# Sequence variants of a minibinder against a bacterial methyltransferase domain-containing protein

The target was a bacterial methyltransferase domain-containing protein.

Target sequence: MAFDYDKLYGESPDALGAPSPVFVDFFDRFERRGARVLDVGCGQGRDALFIARRGHSVVGVDIAPNGIRDLLAAAQAEALPVVGDVADLADYAPEGLFDVVLIDRTLHMMPPPARHAVLARLLDHVDAGGWLLIADERSNMAGLRAVIAGHAAGWTAHLSRGGTLFLQRG

Starting binder sequence: MRPLYEEVEERLRTEDIVELTWDGQTIVIVWRQKDGTYDLFIAKKVSKNTFFASGHQMKNLEELLDFLDKAVKGEVEV

In silico complex, binder last:
Amino acid sequence: MAFDYDKLYGESPDALGAPSPVFVDFFDRFERRGARVLDVGCGQGRDALFIARRGHSVVGVDIAPNGIRDLLAAAQAEALPVVGDVADLADYAPEGLFDVVLIDRTLHMMPPPARHAVLARLLDHVDAGGWLLIADERSNMAGLRAVIAGHAAGWTAHLSRGGTLFLQRG
Amino acid sequence: MRPLYEEVEERLRTEDIVELTWDGQTIVIVWRQKDGTYDLFIAKKVSKNTFFASGHQMKNLEELLDFLDKAVKGEVEV
């Protein structure tokens, strides 16, 4: 199967949307300098790139090699500290701990048992005092909250409204 | 098993863009550019289900094939 080179190049610079204002607002208020951030289901870097521009280091993970390629090319063009993992989230365990784990409209793409298992695994990788930032379909939030409530650590909700859930680990 | 650089070279005879997974260990996407250079995306398996990715620009086919051979052998940092 031939890879669509013209489509990929034509879409990379112009295909990136603006990050959601709620994530921009979070990072504009975020007092930690030089944080380590995991962008789960990062695609071409809509969130990862703006986060890196604010002085944080970003690990982007996505199942699509073409998404990670575009992310790395964009990051390299601006000398941004972004690395990429190609992985199926169902089996992904990142290395180490993060100050922020961001999951922007990724979990809704999986059935509930899979999305709940993915979230449960990722909770272990949020450092003490670190943040979990989720945007997802509103109907999914009760299940996601139940997963977080079952985790051994304590979590404090700082924003919990509609399809948005921002929590801090104790 | 056939060396990664040989598989890529053979595919490039008929394709300008080559995407393949070699030996379940290495994902490559290679684009031949109009100026005779090659863009290389390479992701090597670092755990059971995770590949660490990097991007490189190669000035010609010889450099691309040499890099691929060395990358599989662990002789260059990917």

All structures and binding effects described here were computed rather than measured.

## 1. E19R+D39E

These edits reversed the charge of binder E19 in strand 1 and lengthened D39 in strand 3. Neither residue had known contacts, because the parent, at this stage the starting binder, could not be placed reliably on the target. All told, the variant was predicted to bind more weakly and was set aside. Its placement was also uncertain, and the effects of the two edits could not be separated.

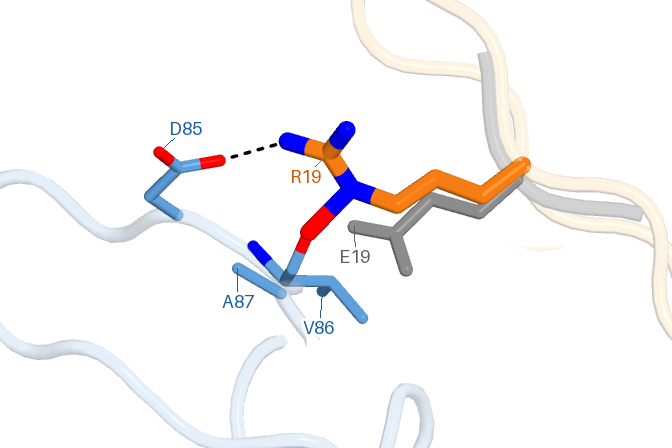
E19R near target D85, V86 and A87, with the parent overlaid on the variant's pose, the old side chain in gray, the new one in orange and target residues in blue. These views use one predicted model apiece and draw its polar contacts as dashes; some don't hold up in repeat predictions, and the text doesn't count them.

## 2. F41L

Binder F41 in strand 3, with no established target partner, exchanged its aromatic ring for a smaller aliphatic group. This design was modelled to bind less strongly than the parent. No dependable binding geometry emerged to explain why.

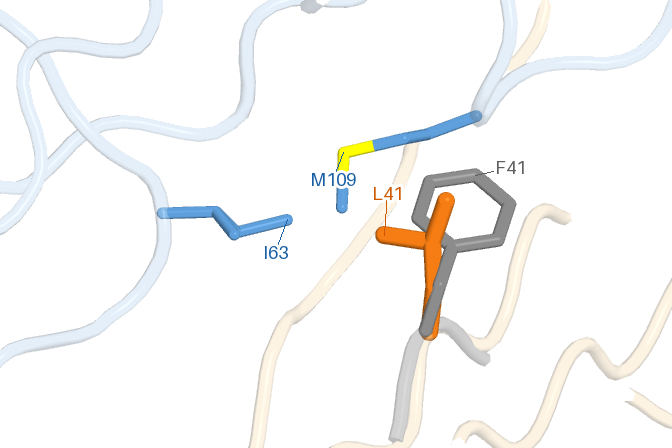
F41L near target I63 and M109, with the parent overlaid on the variant's pose.

## 3. N49K

A long, positively charged lysine replaced the binder's neutral loop residue N49, whose contacts were unknown. Following N49K, the binder was expected to bind less tightly. Its position remained unresolved, leaving the cause open.

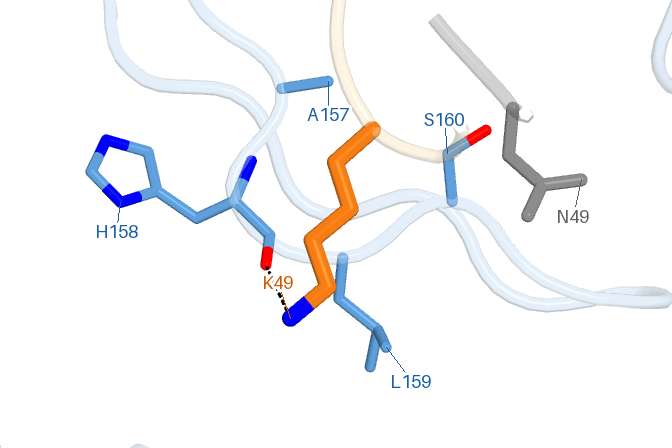
N49K near target A157, H158, L159 and S160, with the parent overlaid on the variant's pose.

## 4. F41D

This edit turned the binder's hydrophobic F41, still without assigned contacts, into a short acidic residue. The predicted effect on affinity was detrimental. There was no trustworthy interface to inspect, but both leucine and aspartate had fared worse here, suggesting that the ring was useful.

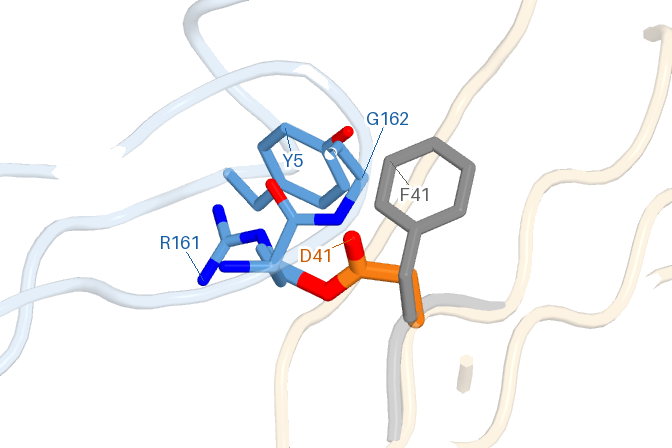
F41D near target Y5, R161 and G162, with the parent overlaid on the variant's pose.

## 5. F52Y

A hydroxyl was added to binder F52, a strand 4 residue with undetermined partners. With F52Y, the target was expected to be held more weakly. The modelled complex was too uncertain to supply a reason.

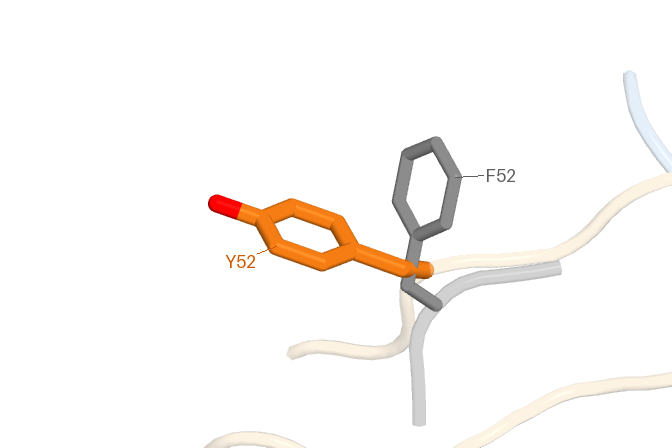
F52Y with the parent overlaid on the variant's pose and no target residue near enough to draw.

## 6. F51L+S54D

In binder strand 4, F51 lost its ring and S54 gave way to an acid; neither had defined contacts. The binder's computed affinity fell. Without a credible placement, the loss could not be traced to either edit.

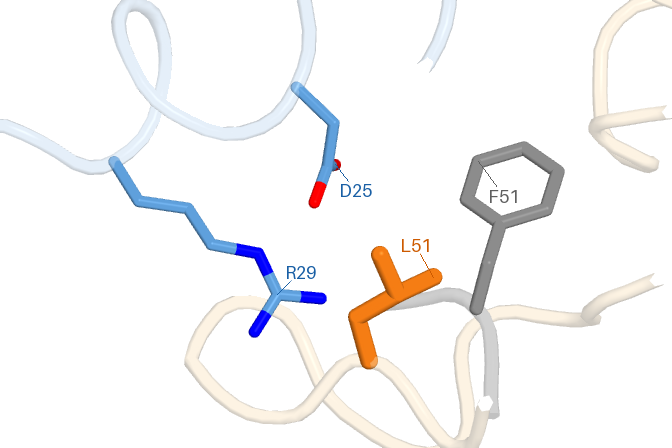
F51L near target D25 and R29, with the parent overlaid on the variant's pose.

## 7. I17V+F41D

This design shortened binder I17 in strand 1 and repeated the aspartate at position 41, both at sites whose contacts were unknown. Overall, it was predicted to bind more weakly. Its placement was again unreliable, and since F41D had been unfavorable alone, the result said little about valine.

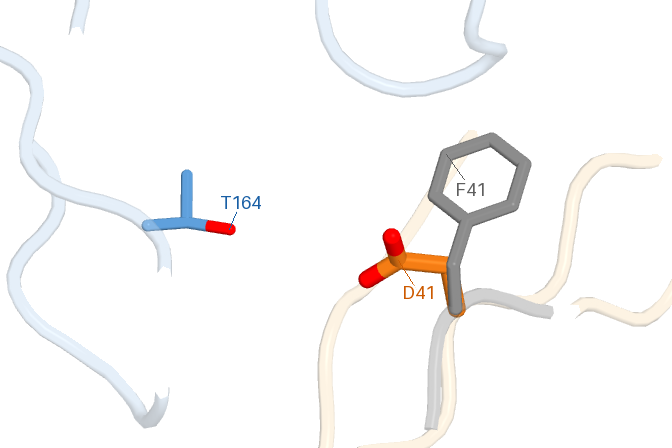
F41D of the double variant near target T164, with the parent overlaid on the variant's pose.

## 8. A43Y

Binder A43 in strand 3, with no identified partner, grew into a bulky tyrosine. The variant was modelled to bind less strongly than the parent, which therefore remained the starting sequence. No reliable contacts accounted for the decline.

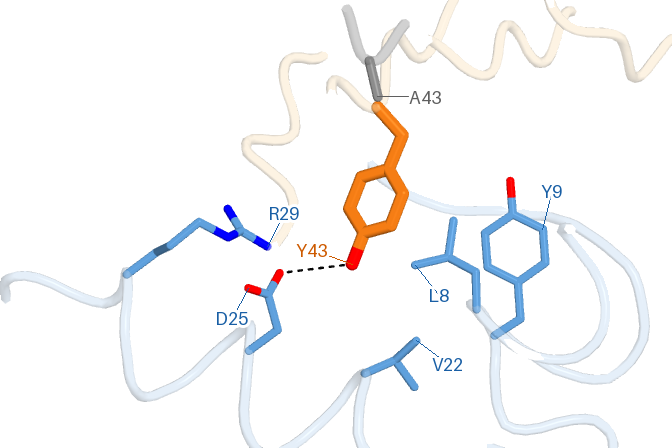
A43Y near target L8, Y9, V22, D25 and R29, with the parent overlaid on the variant's pose.

## 9. W31D

A small, negatively charged aspartate replaced the large indole of binder W31 in strand 2, whose contacts were likewise undefined. Following W31D, the binder was predicted to bind far more tightly, and it became the parent.

The binder now had a defined placement, yet D31 made no persistent contact with the target, so direct interactions did not explain the gain. Removing the bulky ring may have allowed the binder to settle against the target.

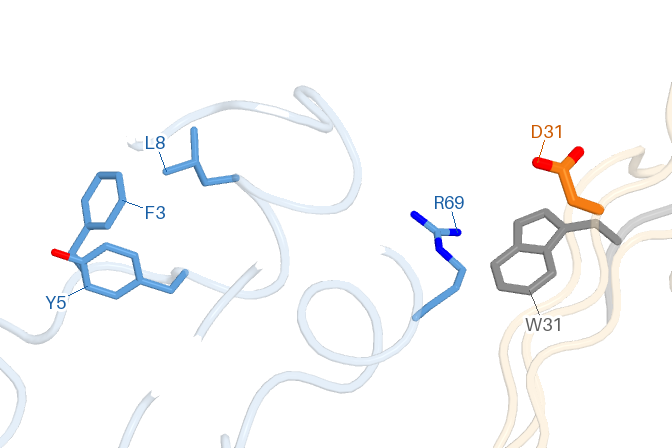
W31D with target F3, Y5, L8 and R69.

## 10. G55F

Binder G55 in strand 4, which only grazed target L72 and Q76, became phenylalanine. The predicted effect on affinity was highly beneficial, and the design, carrying W31D+G55F, became the parent.

F55 rested against R69, L72 and A73 on a target helix. Elsewhere, binder Q57 gained a hydrogen bond to target Q76, binder E19 was no longer close to the like-charged target D6, and binder N49 lost its hydrogen bond to target D91. The ring probably filled space that glycine left empty, covering the nonpolar leucine and alanine and the aliphatic stem of the arginine.

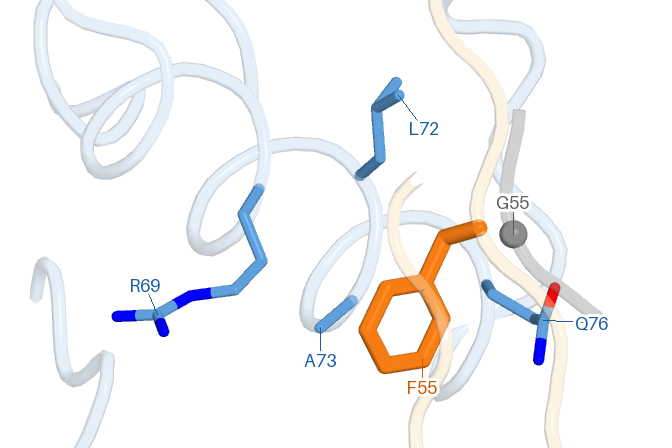
G55F with target R69, L72, A73 and Q76.

## 11. D16W+A53K

Tryptophan replaced binder D16, a loop residue without lasting target contact, and lysine replaced A53 in strand 4, whose backbone was hydrogen-bonded to that of target G84. With these edits, the target was expected to be held far more weakly, and the parent was kept.

The variant lost its defined placement. Backbone pairing draws two strands close together, so a long lysine may not have fitted, although D16W could also have contributed.

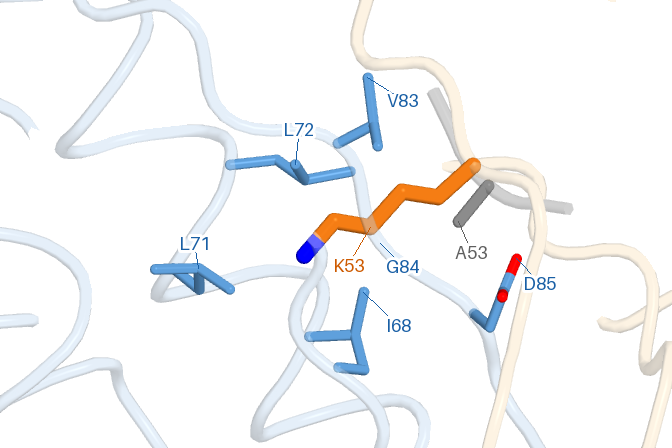
A53K overlaid on the parent's pose, with target I68, L71, L72, V83, G84 and D85.

## 12. F52K

Binder F52, which lay against target V83, was changed to lysine. Computed affinity held roughly steady, and the edit was not carried forward.

K52 formed a salt bridge with target D85, which plausibly compensated for the lost hydrophobic contact. This did not imply that any residue would serve, since F52Y had been unfavorable in the starting background.

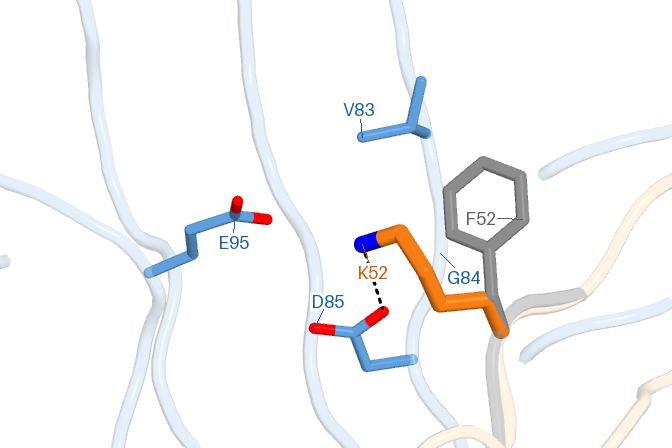
F52K with target V83, G84, D85 and E95.

## 13. I29S+A53I

Binder I29 in strand 2, nestled against target P65, N66 and R69, became serine, while binder A53, the backbone partner of target G84, became isoleucine. All told, the variant was predicted to bind far more weakly and was discarded.

It could no longer be positioned with confidence. Serine may have removed nonpolar contact with the helix, or the branched isoleucine may have crowded the paired strands; neither edit was tested alone.

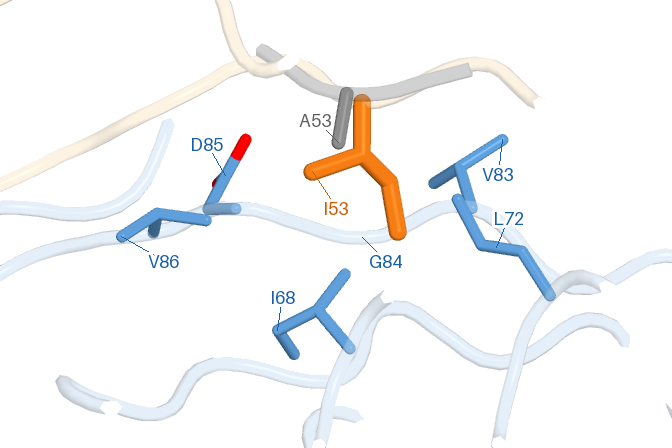
A53I overlaid on the parent's pose, with target I68, L72, V83, G84, D85 and V86.

## 14. D31F+N49E

Binder D31, which lacked a stable target contact, became phenylalanine, and binder N49, which touched target D91, became glutamate. The design was modelled to bind much less strongly than the parent and was not retained.

No reliable complex remained. An aromatic residue at position 31 may have restored the difficulty suspected for tryptophan, while glutamate may have been repelled by target D91.

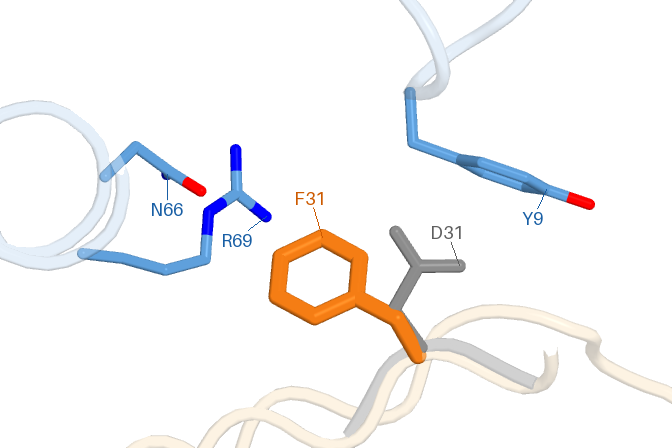
D31F overlaid on the parent's pose, with target Y9, N66 and R69.

## 15. I17R+T50V

Arginine replaced binder I17, which made no consistent target contact, and valine replaced binder T50 in strand 4, which sat against target D85, A87 and Y92. Following these edits, the binder was predicted to bind more tightly and became the parent.

R17 hydrogen-bonded to target N66, although it lay near the like-charged R69, and V50 contacted target A87, D91 and Y92. Binder D31 gained a salt bridge with target R69, and binder K48 met target D91. Against these gains, binder E19 again approached target D6, and binder F52 left target V83. The new polar bonds may have helped, as may valine, which keeps threonine's branched shape while offering a less polar surface. Neither edit could be credited alone.

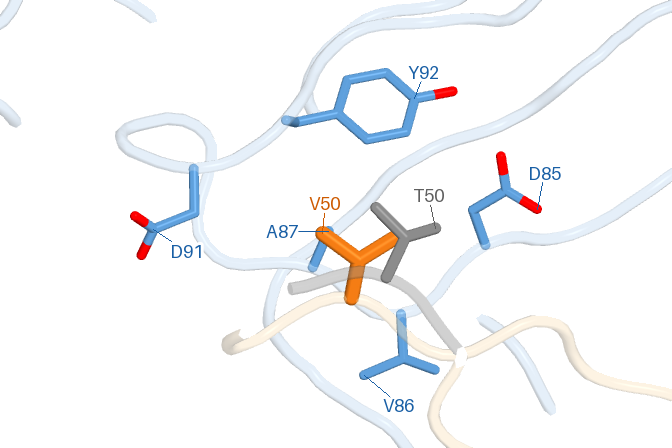
T50V with target D85, V86, A87, D91 and Y92.

## 16. F55S

Binder F55, which covered target R69, L72 and A73, was reduced to a small, polar serine. The predicted effect on affinity was severely detrimental, and the parent was kept.

Like glycine before it, S55 only brushed target L72 and Q76, and the hydrogen bond from binder Q57 to target Q76 disappeared. New contacts of binder F41 with target L72 and binder F51 with target V86 did not compensate. Both small residues thus pointed to a need for nonpolar bulk against this helix.

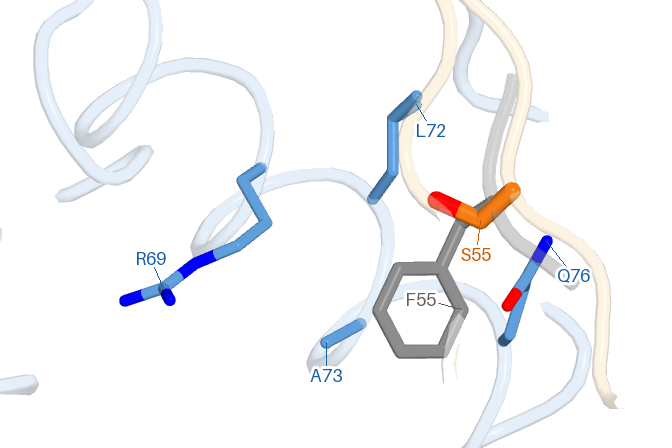
F55S with target R69, L72, A73 and Q76.

## Final design and interface preferences

The best design was design 15, carrying I17R+W31D+T50V+G55F. It was predicted to bind far more strongly than the starting binder, with a confidently modelled interface.

Final binder sequence: MRPLYEEVEERLRTEDRVELTWDGQTIVIVDRQKDGTYDLFIAKKVSKNVFFASFHQMKNLEELLDFLDKAVKGEVEV

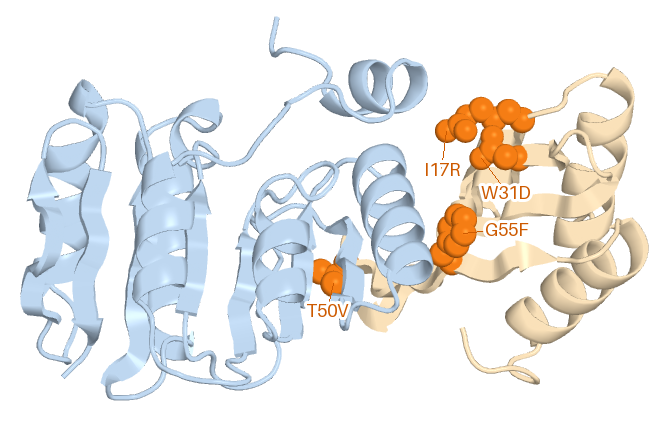
The final complex, with the target in pale blue, the binder in pale orange and side chains differing from the start as orange spheres.

The predictions favored a binder that paired with a target strand and covered the neighboring helix. The backbones of binder N49, F51 and A53 bonded to target D88, V86 and G84, respectively, while V50 lay against target A87, D91 and Y92. Hydrophobic binder residues I27, I29, F41 and F55 covered the helix from target P65 to A73. Polar links joined binder R17 and E19 to target N66, D31 to target R69, and Q57 to target Q76.

The clearest predicted preferences were for a large hydrophobic ring at binder position 55 and a small acidic residue at 31. Phenylalanine was preferred at 41 in the starting background, and position 52 accepted phenylalanine or lysine. The predictions argued against small residues at 55 and aromatic residues at 31. On the weaker evidence of paired edits, they also favored arginine at 17 with valine at 50, and disfavored a small polar residue at 29, an acid at 49 and added bulk at 53.